# Editing a nanobody against a bacterial elongation factor-like protein

The target was a bacterial translation elongation factor-like protein, possibly a single domain of it.

Target sequence: MFSEGVRSDQVVGEITHFFPRIQVVVVKMLKGSMRMGDRVRIKGKTTDFTQPVRSMQIESVDVKVVRKGQIIGLKVEQEARVGDKVYKLP

Starting nanobody: QVQLVESGGGLVQAGGSLRLSCAVSGRISKNFIVGWFRQAPGKEREFVAGIPRRYDVSYVADSAKGRFTISRDNAKNSVYLQMDSLKPEDTALYYCAAMQSEKKREDTNPDYQDYWGQGTQVTVSS

The predicted pose of the binder on its target:
């Protein structure tokens, strides 16, 4: 892993809902793609953490890859807020 | 005033199906998620499935994947849980809940509290 290996300018989505009781965010995919096992950064005013993508669903079905225009449920490891951005890390 | 009324529970043989309904009366904001939780005797309440008030996005717990489907009928202000391929392990009291998608400093404000139904019993015989 390179020291700069993060391309932090690759925003892929925006959080539209956070459901804290089950630690799931609703993400509207804005560009690019995201797949199971990718590392993502979730960042906003009060939020900044990275995690692997461990669970994603579209309409209650597990998916392995998601792309621009899709709206998904994503399991998160920490608190997030509506309006936070999701960045795909290389 | 928000009220949630579940229906559709009952006794069914393993491999069978049931459809639970949750009628939502009163007004809930677009920031709410409606879903089902269940609690078997001696176990903690667990999430089953949820669907936001807006967006056609739903999320189903691992224990229910491939067998349960959650849906919404906005005209009837109702949310449904279709349960197929039922197993004895699915036996539980099933609760409908309306929960805010985000809590803020006003968490003690009554307008930000969760709403729960009374539950409907599902019993799956082997």

The site lay across several strands and their adjoining loops. It combined nonpolar target residues (Phe19, Ile22, Val24, Val26, Ile71) with polar and charged ones (His17, Arg21, Gln57, Ser60, Asp62). Numbering is sequential along each chain, without an antibody scheme, and all edits were in the binder. Structures and binding effects alike were computed rather than measured, and may be mistaken.

## S58G/Y59E/M99A/S101V

After S58G/Y59E/M99A/S101V, the binder was predicted to hold the target more loosely than the running best, here the starting design. In CDR2, Ser58 had hydrogen-bonded to target Ser60, while Tyr59 lay against target Val24, Gln57 and Gly73 and hydrogen-bonded to target Ser55. In CDR3, Met99 had touched target Arg21, and Ser101 had paired its backbone with target Phe18 and Phe19. The mutant had no reliable pose, so its contacts were unknown, and it was dropped.

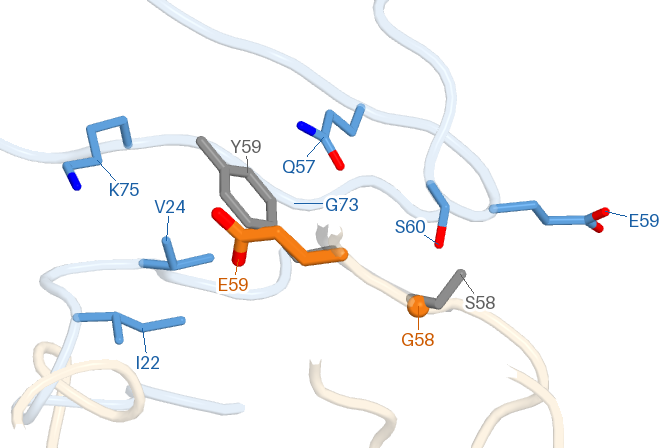
Y59E and S58G, overlaid on the earlier pose near target Val24, Gln57 and Ser60, with old side chains gray, new ones orange and target residues blue. Here and below, any dashes link polar atoms that lie close in one sampled model; only those that persist from model to model count as bonds in the text.

## Y55R/D56N/V57I/D114L

The Y55R/D56N/V57I/D114L mutant was a worse predicted binder than the running best. Binder Tyr55 had rested on target Thr16, His17 and Ile71, and binder Val57 on target Val26, Ile71 and Ile72. Binder Asp56 had only grazed target Glu59, whereas Asp114 had formed a salt bridge with target Arg21. With no dependable placement and no edit isolated, the cause stayed open.

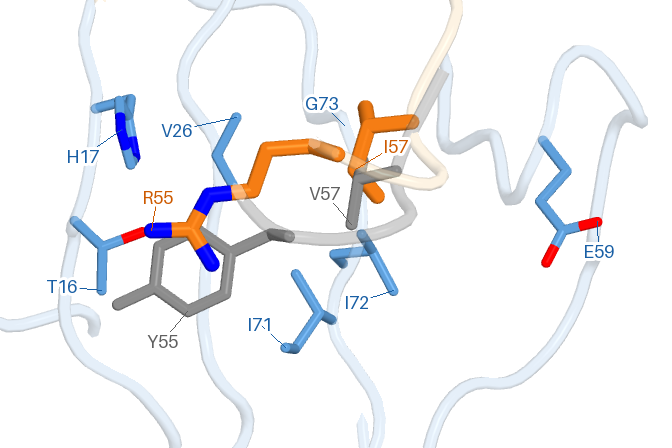
V57I and Y55R beside target His17, Val26 and Ile71.

## I33P/Y59S/E102M/D114E

In the model, I33P/Y59S/E102M/D114E engaged the target less strongly than the running best did. Binder Ile33, in CDR1, had packed against target Phe19, and Glu102, in CDR3, had met target Phe18 and Val82. The mutant could not be placed with confidence. D114E kept its charge, but losing the Tyr59 ring or putting proline into a strand could each have been costly.

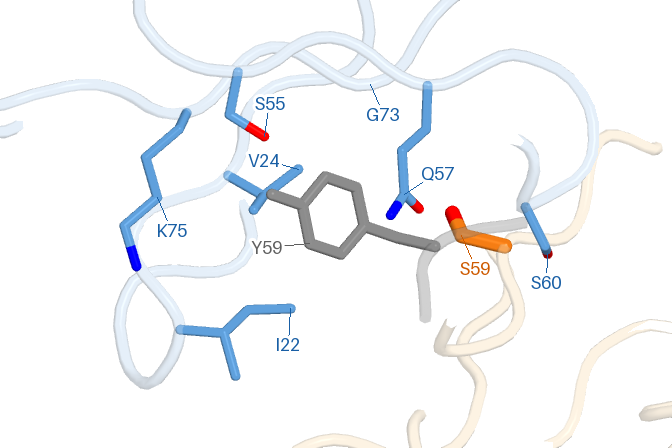
Y59S beside target Val24, Ser55 and Gln57.

## E102W

Following E102W, the target was expected to be bound less well than by the running best. Binder Glu102 had made a backbone hydrogen bond with target Phe18 and packed against target Val82. No convincing pose emerged. Tryptophan retains the backbone groups, so its bulk or the loss of negative charge near target Arg81 was the likelier problem.

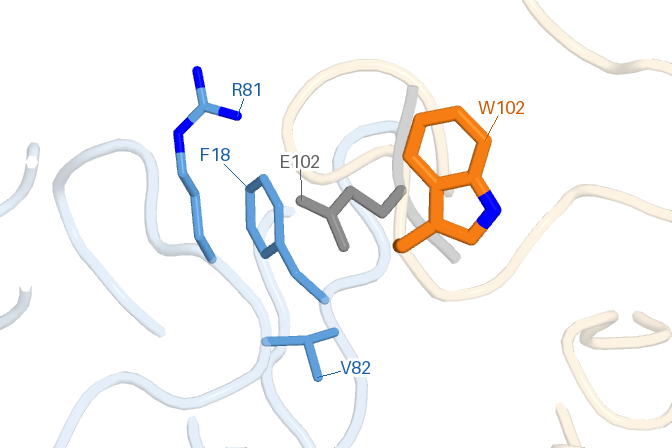
E102W, overlaid on the earlier pose beside target Phe18, Arg81 and Val82.

## Y59N/E102L

Introducing Y59N/E102L decreased the predicted affinity, and left the binding mode unresolved. Asparagine is polar but probably too short to replace the binder tyrosine across target Val24 and Gln57. Leucine removed the charge near target Arg81. Either could have contributed.

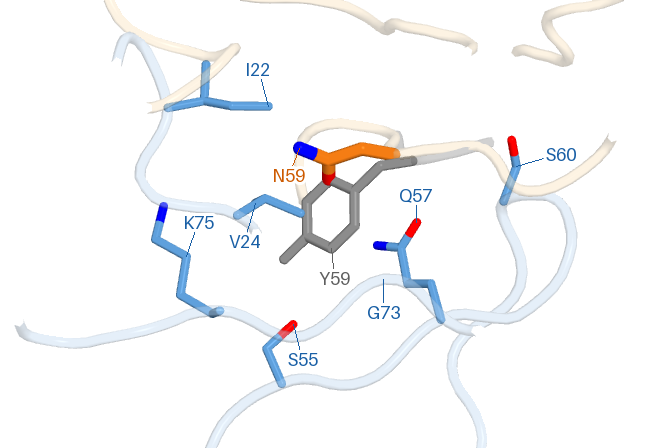
Y59N, overlaid on the earlier pose beside target Val24, Ser55 and Gln57.

## I33P/V57A/S58A/Y59W

After I33P/V57A/S58A/Y59W, the modelled hold was looser than that of the running best, with no trustworthy pose. The alanines removed nonpolar bulk facing target Val26 and Ile71 and the hydroxyl facing target Ser60. Tryptophan enlarged the ring beside them, and proline again replaced the binder's contact with target Phe19. The effects could not be separated.

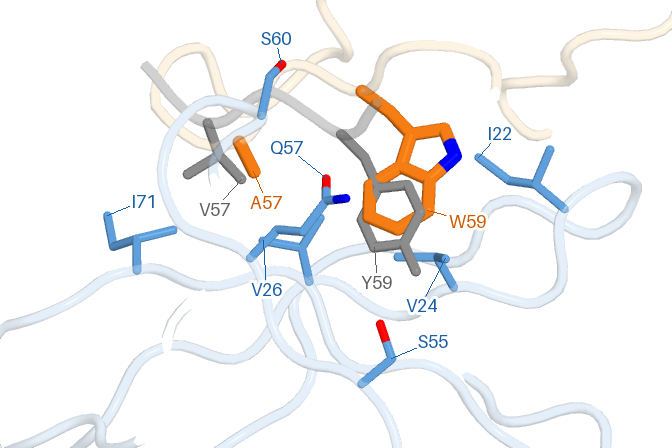
Y59W and V57A beside target Val24, Val26, Gln57 and Ile71.

## V57I/Y59N

The V57I/Y59N mutant was computed to be a poorer binder than the running best, and its position on the target was uncertain. Isoleucine added only one carbon opposite target Val26. I suspected the loss of binder Tyr59 more, although crowding by isoleucine remained possible.

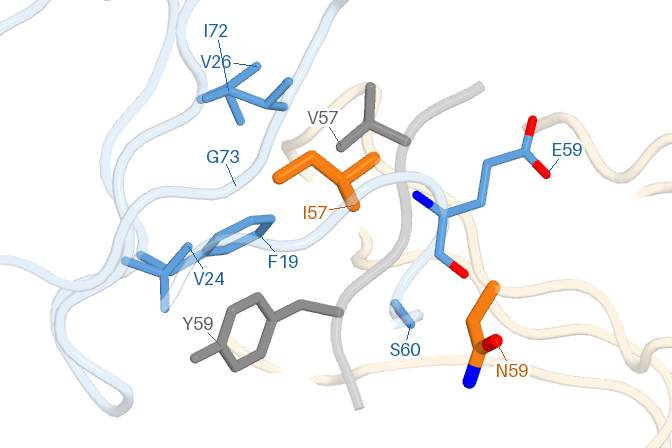
V57I and Y59N beside target Val24, Val26 and Gly73.

## Y55K/Y59W

Y55K/Y59W was predicted to engage the target less strongly than the running best did, again without a settled pose. Lysine brought a charge to the binder position facing target His17 and Ile71. Tryptophan kept an aromatic ring at binder position 59, but changed its shape and lacked the hydroxyl suited to target Ser55.

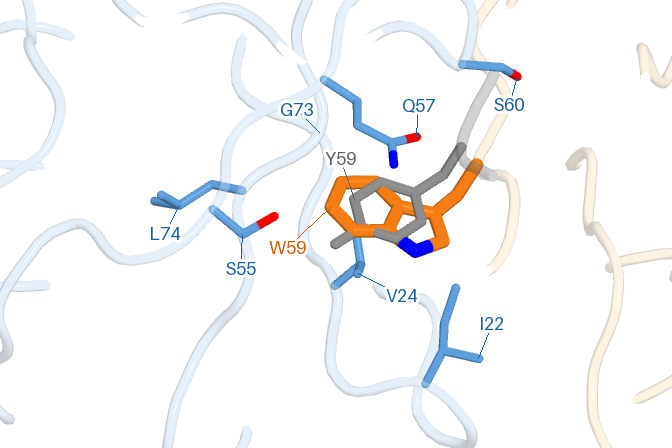
Y59W beside target Val24, Ser55 and Gln57.

## N31I/Y55F

Following N31I/Y55F, predicted binding was worse than for the running best. Binder Asn31, in CDR1, had only brushed target His17, and Y55F merely removed a hydroxyl nearby. Both edits took away polar groups around that histidine, but the old contacts did not explain why the pose became unreliable.

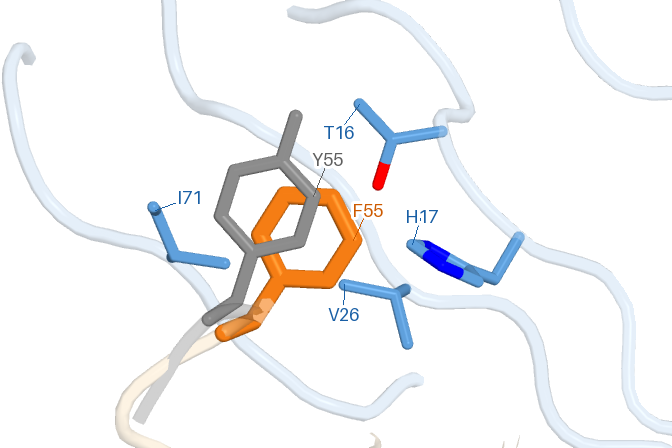
Y55F, overlaid on the earlier pose beside target Thr16, His17 and Ile71.

## I33F/Y59L

Introducing I33F/Y59L lowered the computed affinity and gave no clear docking arrangement. Phenylalanine may have been too bulky opposite target Phe19. Leucine, though hydrophobic, offered neither the flat ring nor the hydroxyl of binder Tyr59.

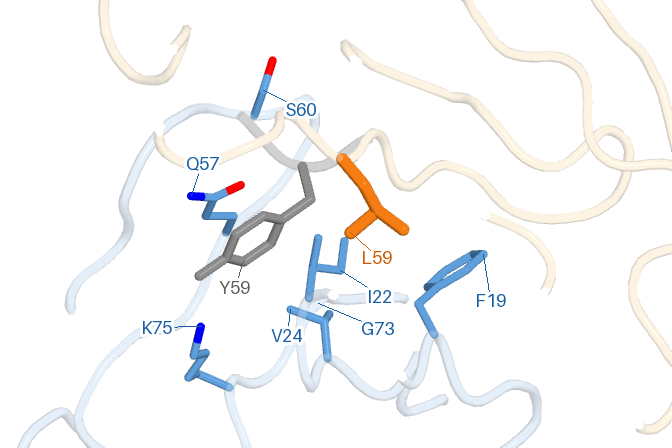
Y59L beside target Ile22, Val24 and Gln57.

## E102Y

After E102Y, the binder was expected to hold on more loosely than the running best, and could not be reliably positioned. Like tryptophan, tyrosine put an uncharged ring by target Phe18, Arg81 and Val82, suggesting that this spot preferred a flexible acid. The starting design remained the running best.

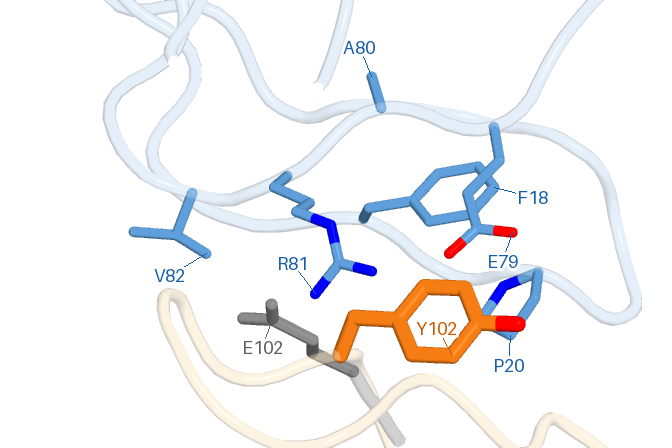
E102Y beside target Phe18, Arg81 and Val82.

## I33L/P52I

The I33L/P52I mutant was a far better predicted binder and became the running best. Binder Leu33 kept the contact with target Phe19. In CDR2, Pro52 had scarcely reached target Val26, whereas Ile52 packed against target Phe19 too. Elsewhere, binder Asn31 gained packing and a hydrogen bond with target His17, and framework Phe37 met target Arg21. Enclosing the Phe19 ring with aliphatic side chains plausibly seated the binder better, though neither edit was tested alone.

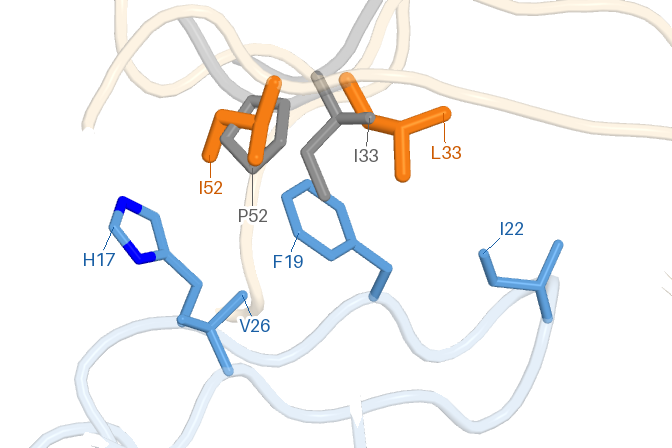
P52I and I33L beside target His17, Phe19, Ile22 and Val26.

## N31F

The N31F mutant was modelled as engaging the target far less strongly than the running best did, and was discarded. No credible pose was found. Phenylalanine could not reproduce the amide hydrogen bond from binder Asn31 to target His17. Together with the earlier N31I, this suggested a preference for a small polar side chain.

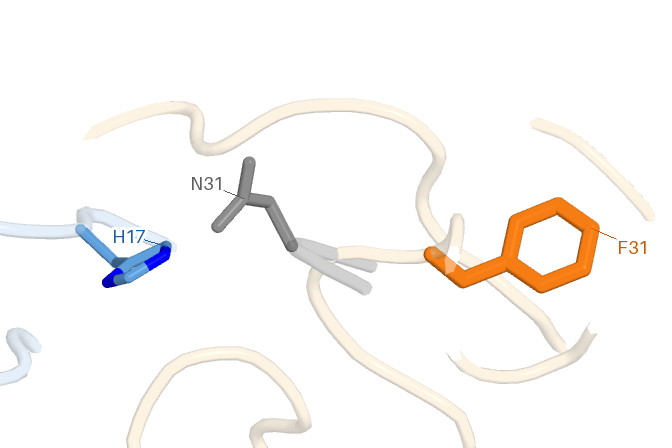
N31F, overlaid on the earlier pose beside target His17.

## L33M/Y55S/Q100P/D114L

Following L33M/Y55S/Q100P/D114L, predicted binding was better than for the running best, and all four edits were carried forward. Binder Met33 kept target Phe19 and also reached target Ile22. Ser55 in the binder gave up the tyrosine's contacts, and Pro100, like the glutamine before it, only skimmed target Phe18 and Phe19. Leu114 grazed target Arg21 in place of a salt bridge. Binder Asp56 gained contact with target Glu59, while Glu102 lost a salt bridge with target Arg81.

The longer methionine may have helped, but no edit could be credited alone. In this setting, the Tyr55 ring and both salt bridges were dispensable.

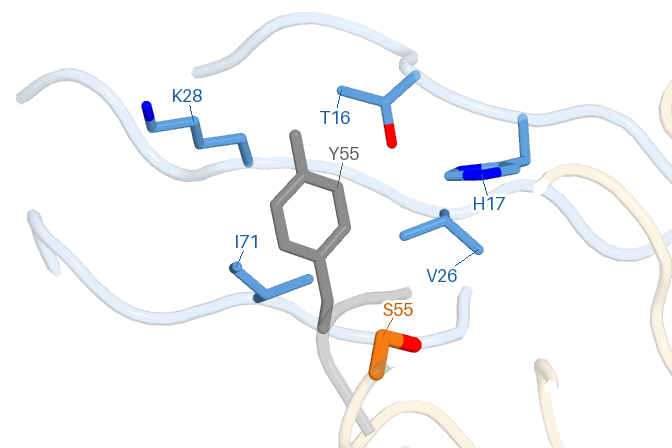
Y55S beside target Thr16, His17 and Ile71.

## M99I

Introducing M99I reduced the predicted affinity, so methionine stayed. Binder Met99 had packed against target Arg21 and Ile22, whereas isoleucine made only glancing contact with target Phe19 and Arg21. Like the earlier alanine, it probably lacked the reach.

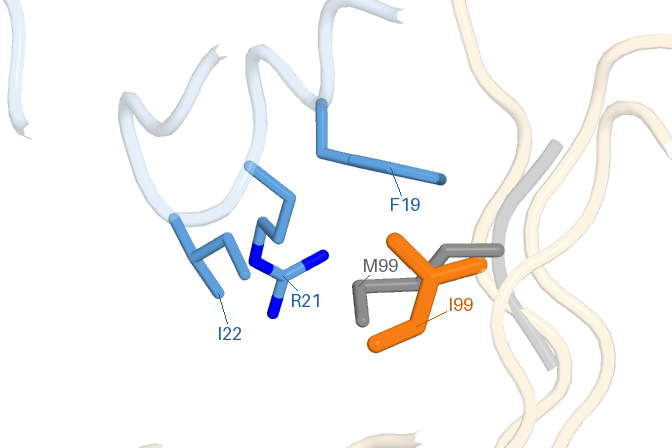
M99I beside target Phe19, Arg21 and Ile22.

## R53W

After R53W, the binder was predicted to hold on more tightly than the running best, and the edit was kept. Neither arginine nor tryptophan at this CDR2 position touched the target consistently, so direct contact did not explain the gain. Binder Lys30 acquired a backbone hydrogen bond to target His17, and Glu102 packed against target Arg81, perhaps through a shift in the loops.

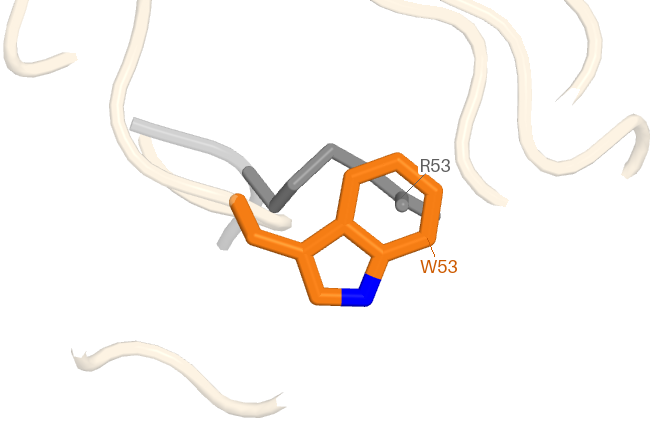
R53W, with no target residue close enough to be drawn.

## The final design

The best design overall carried I33M/P52I/R53W/Y55S/Q100P/D114L. It was predicted to bind far better than the start, with a confidently modelled interface.

Final sequence: QVQLVESGGGLVQAGGSLRLSCAVSGRISKNFMVGWFRQAPGKEREFVAGIIWRSDVSYVADSAKGRFTISRDNAKNSVYLQMDSLKPEDTALYYCAAMPSEKKREDTNPDYQLYWGQGTQVTVSS

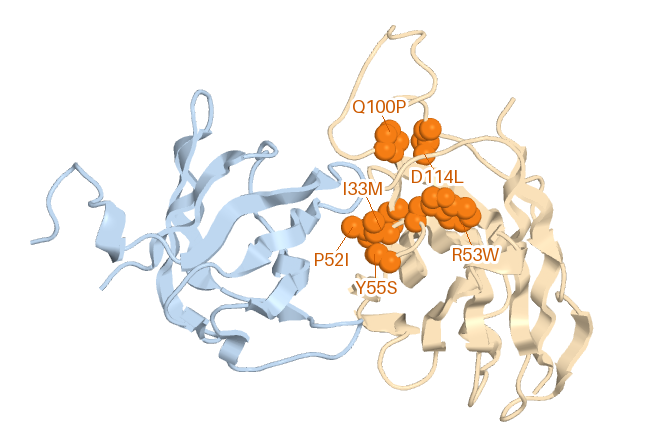
The final complex, with the target pale blue, the binder pale orange and side chains that differ from the start as orange spheres.

## What this target wanted from a binder

The predictions favored nonpolar packing around target Phe19, Arg21 and Ile22. Binder Met33 and Ile52 met the Phe19 ring, the long, unbranched Met99 reached Arg21 and Ile22, and framework Phe37, Phe47 and Trp116 lined the same patch.

They also favored keeping binder residues 57 to 60: a compact valine against target Val26 and Ile71, a serine hydrogen-bonding to target Ser60, a tyrosine spanning target Val24, Gln57 and Ser55, and backbone bonding from Val60. Every mutant lacking Tyr59 was predicted to bind worse, although each carried other edits. Binder Ser101 and Glu102 hydrogen-bonded to the backbone of target Phe18, and Lys65 paired with target Asp62.

The changes most clearly disfavored were aromatics at binder position 102, phenylalanine at 31 and isoleucine at 99. Binder positions 55 and 114 needed neither a ring nor a charge, at least alongside the other retained edits.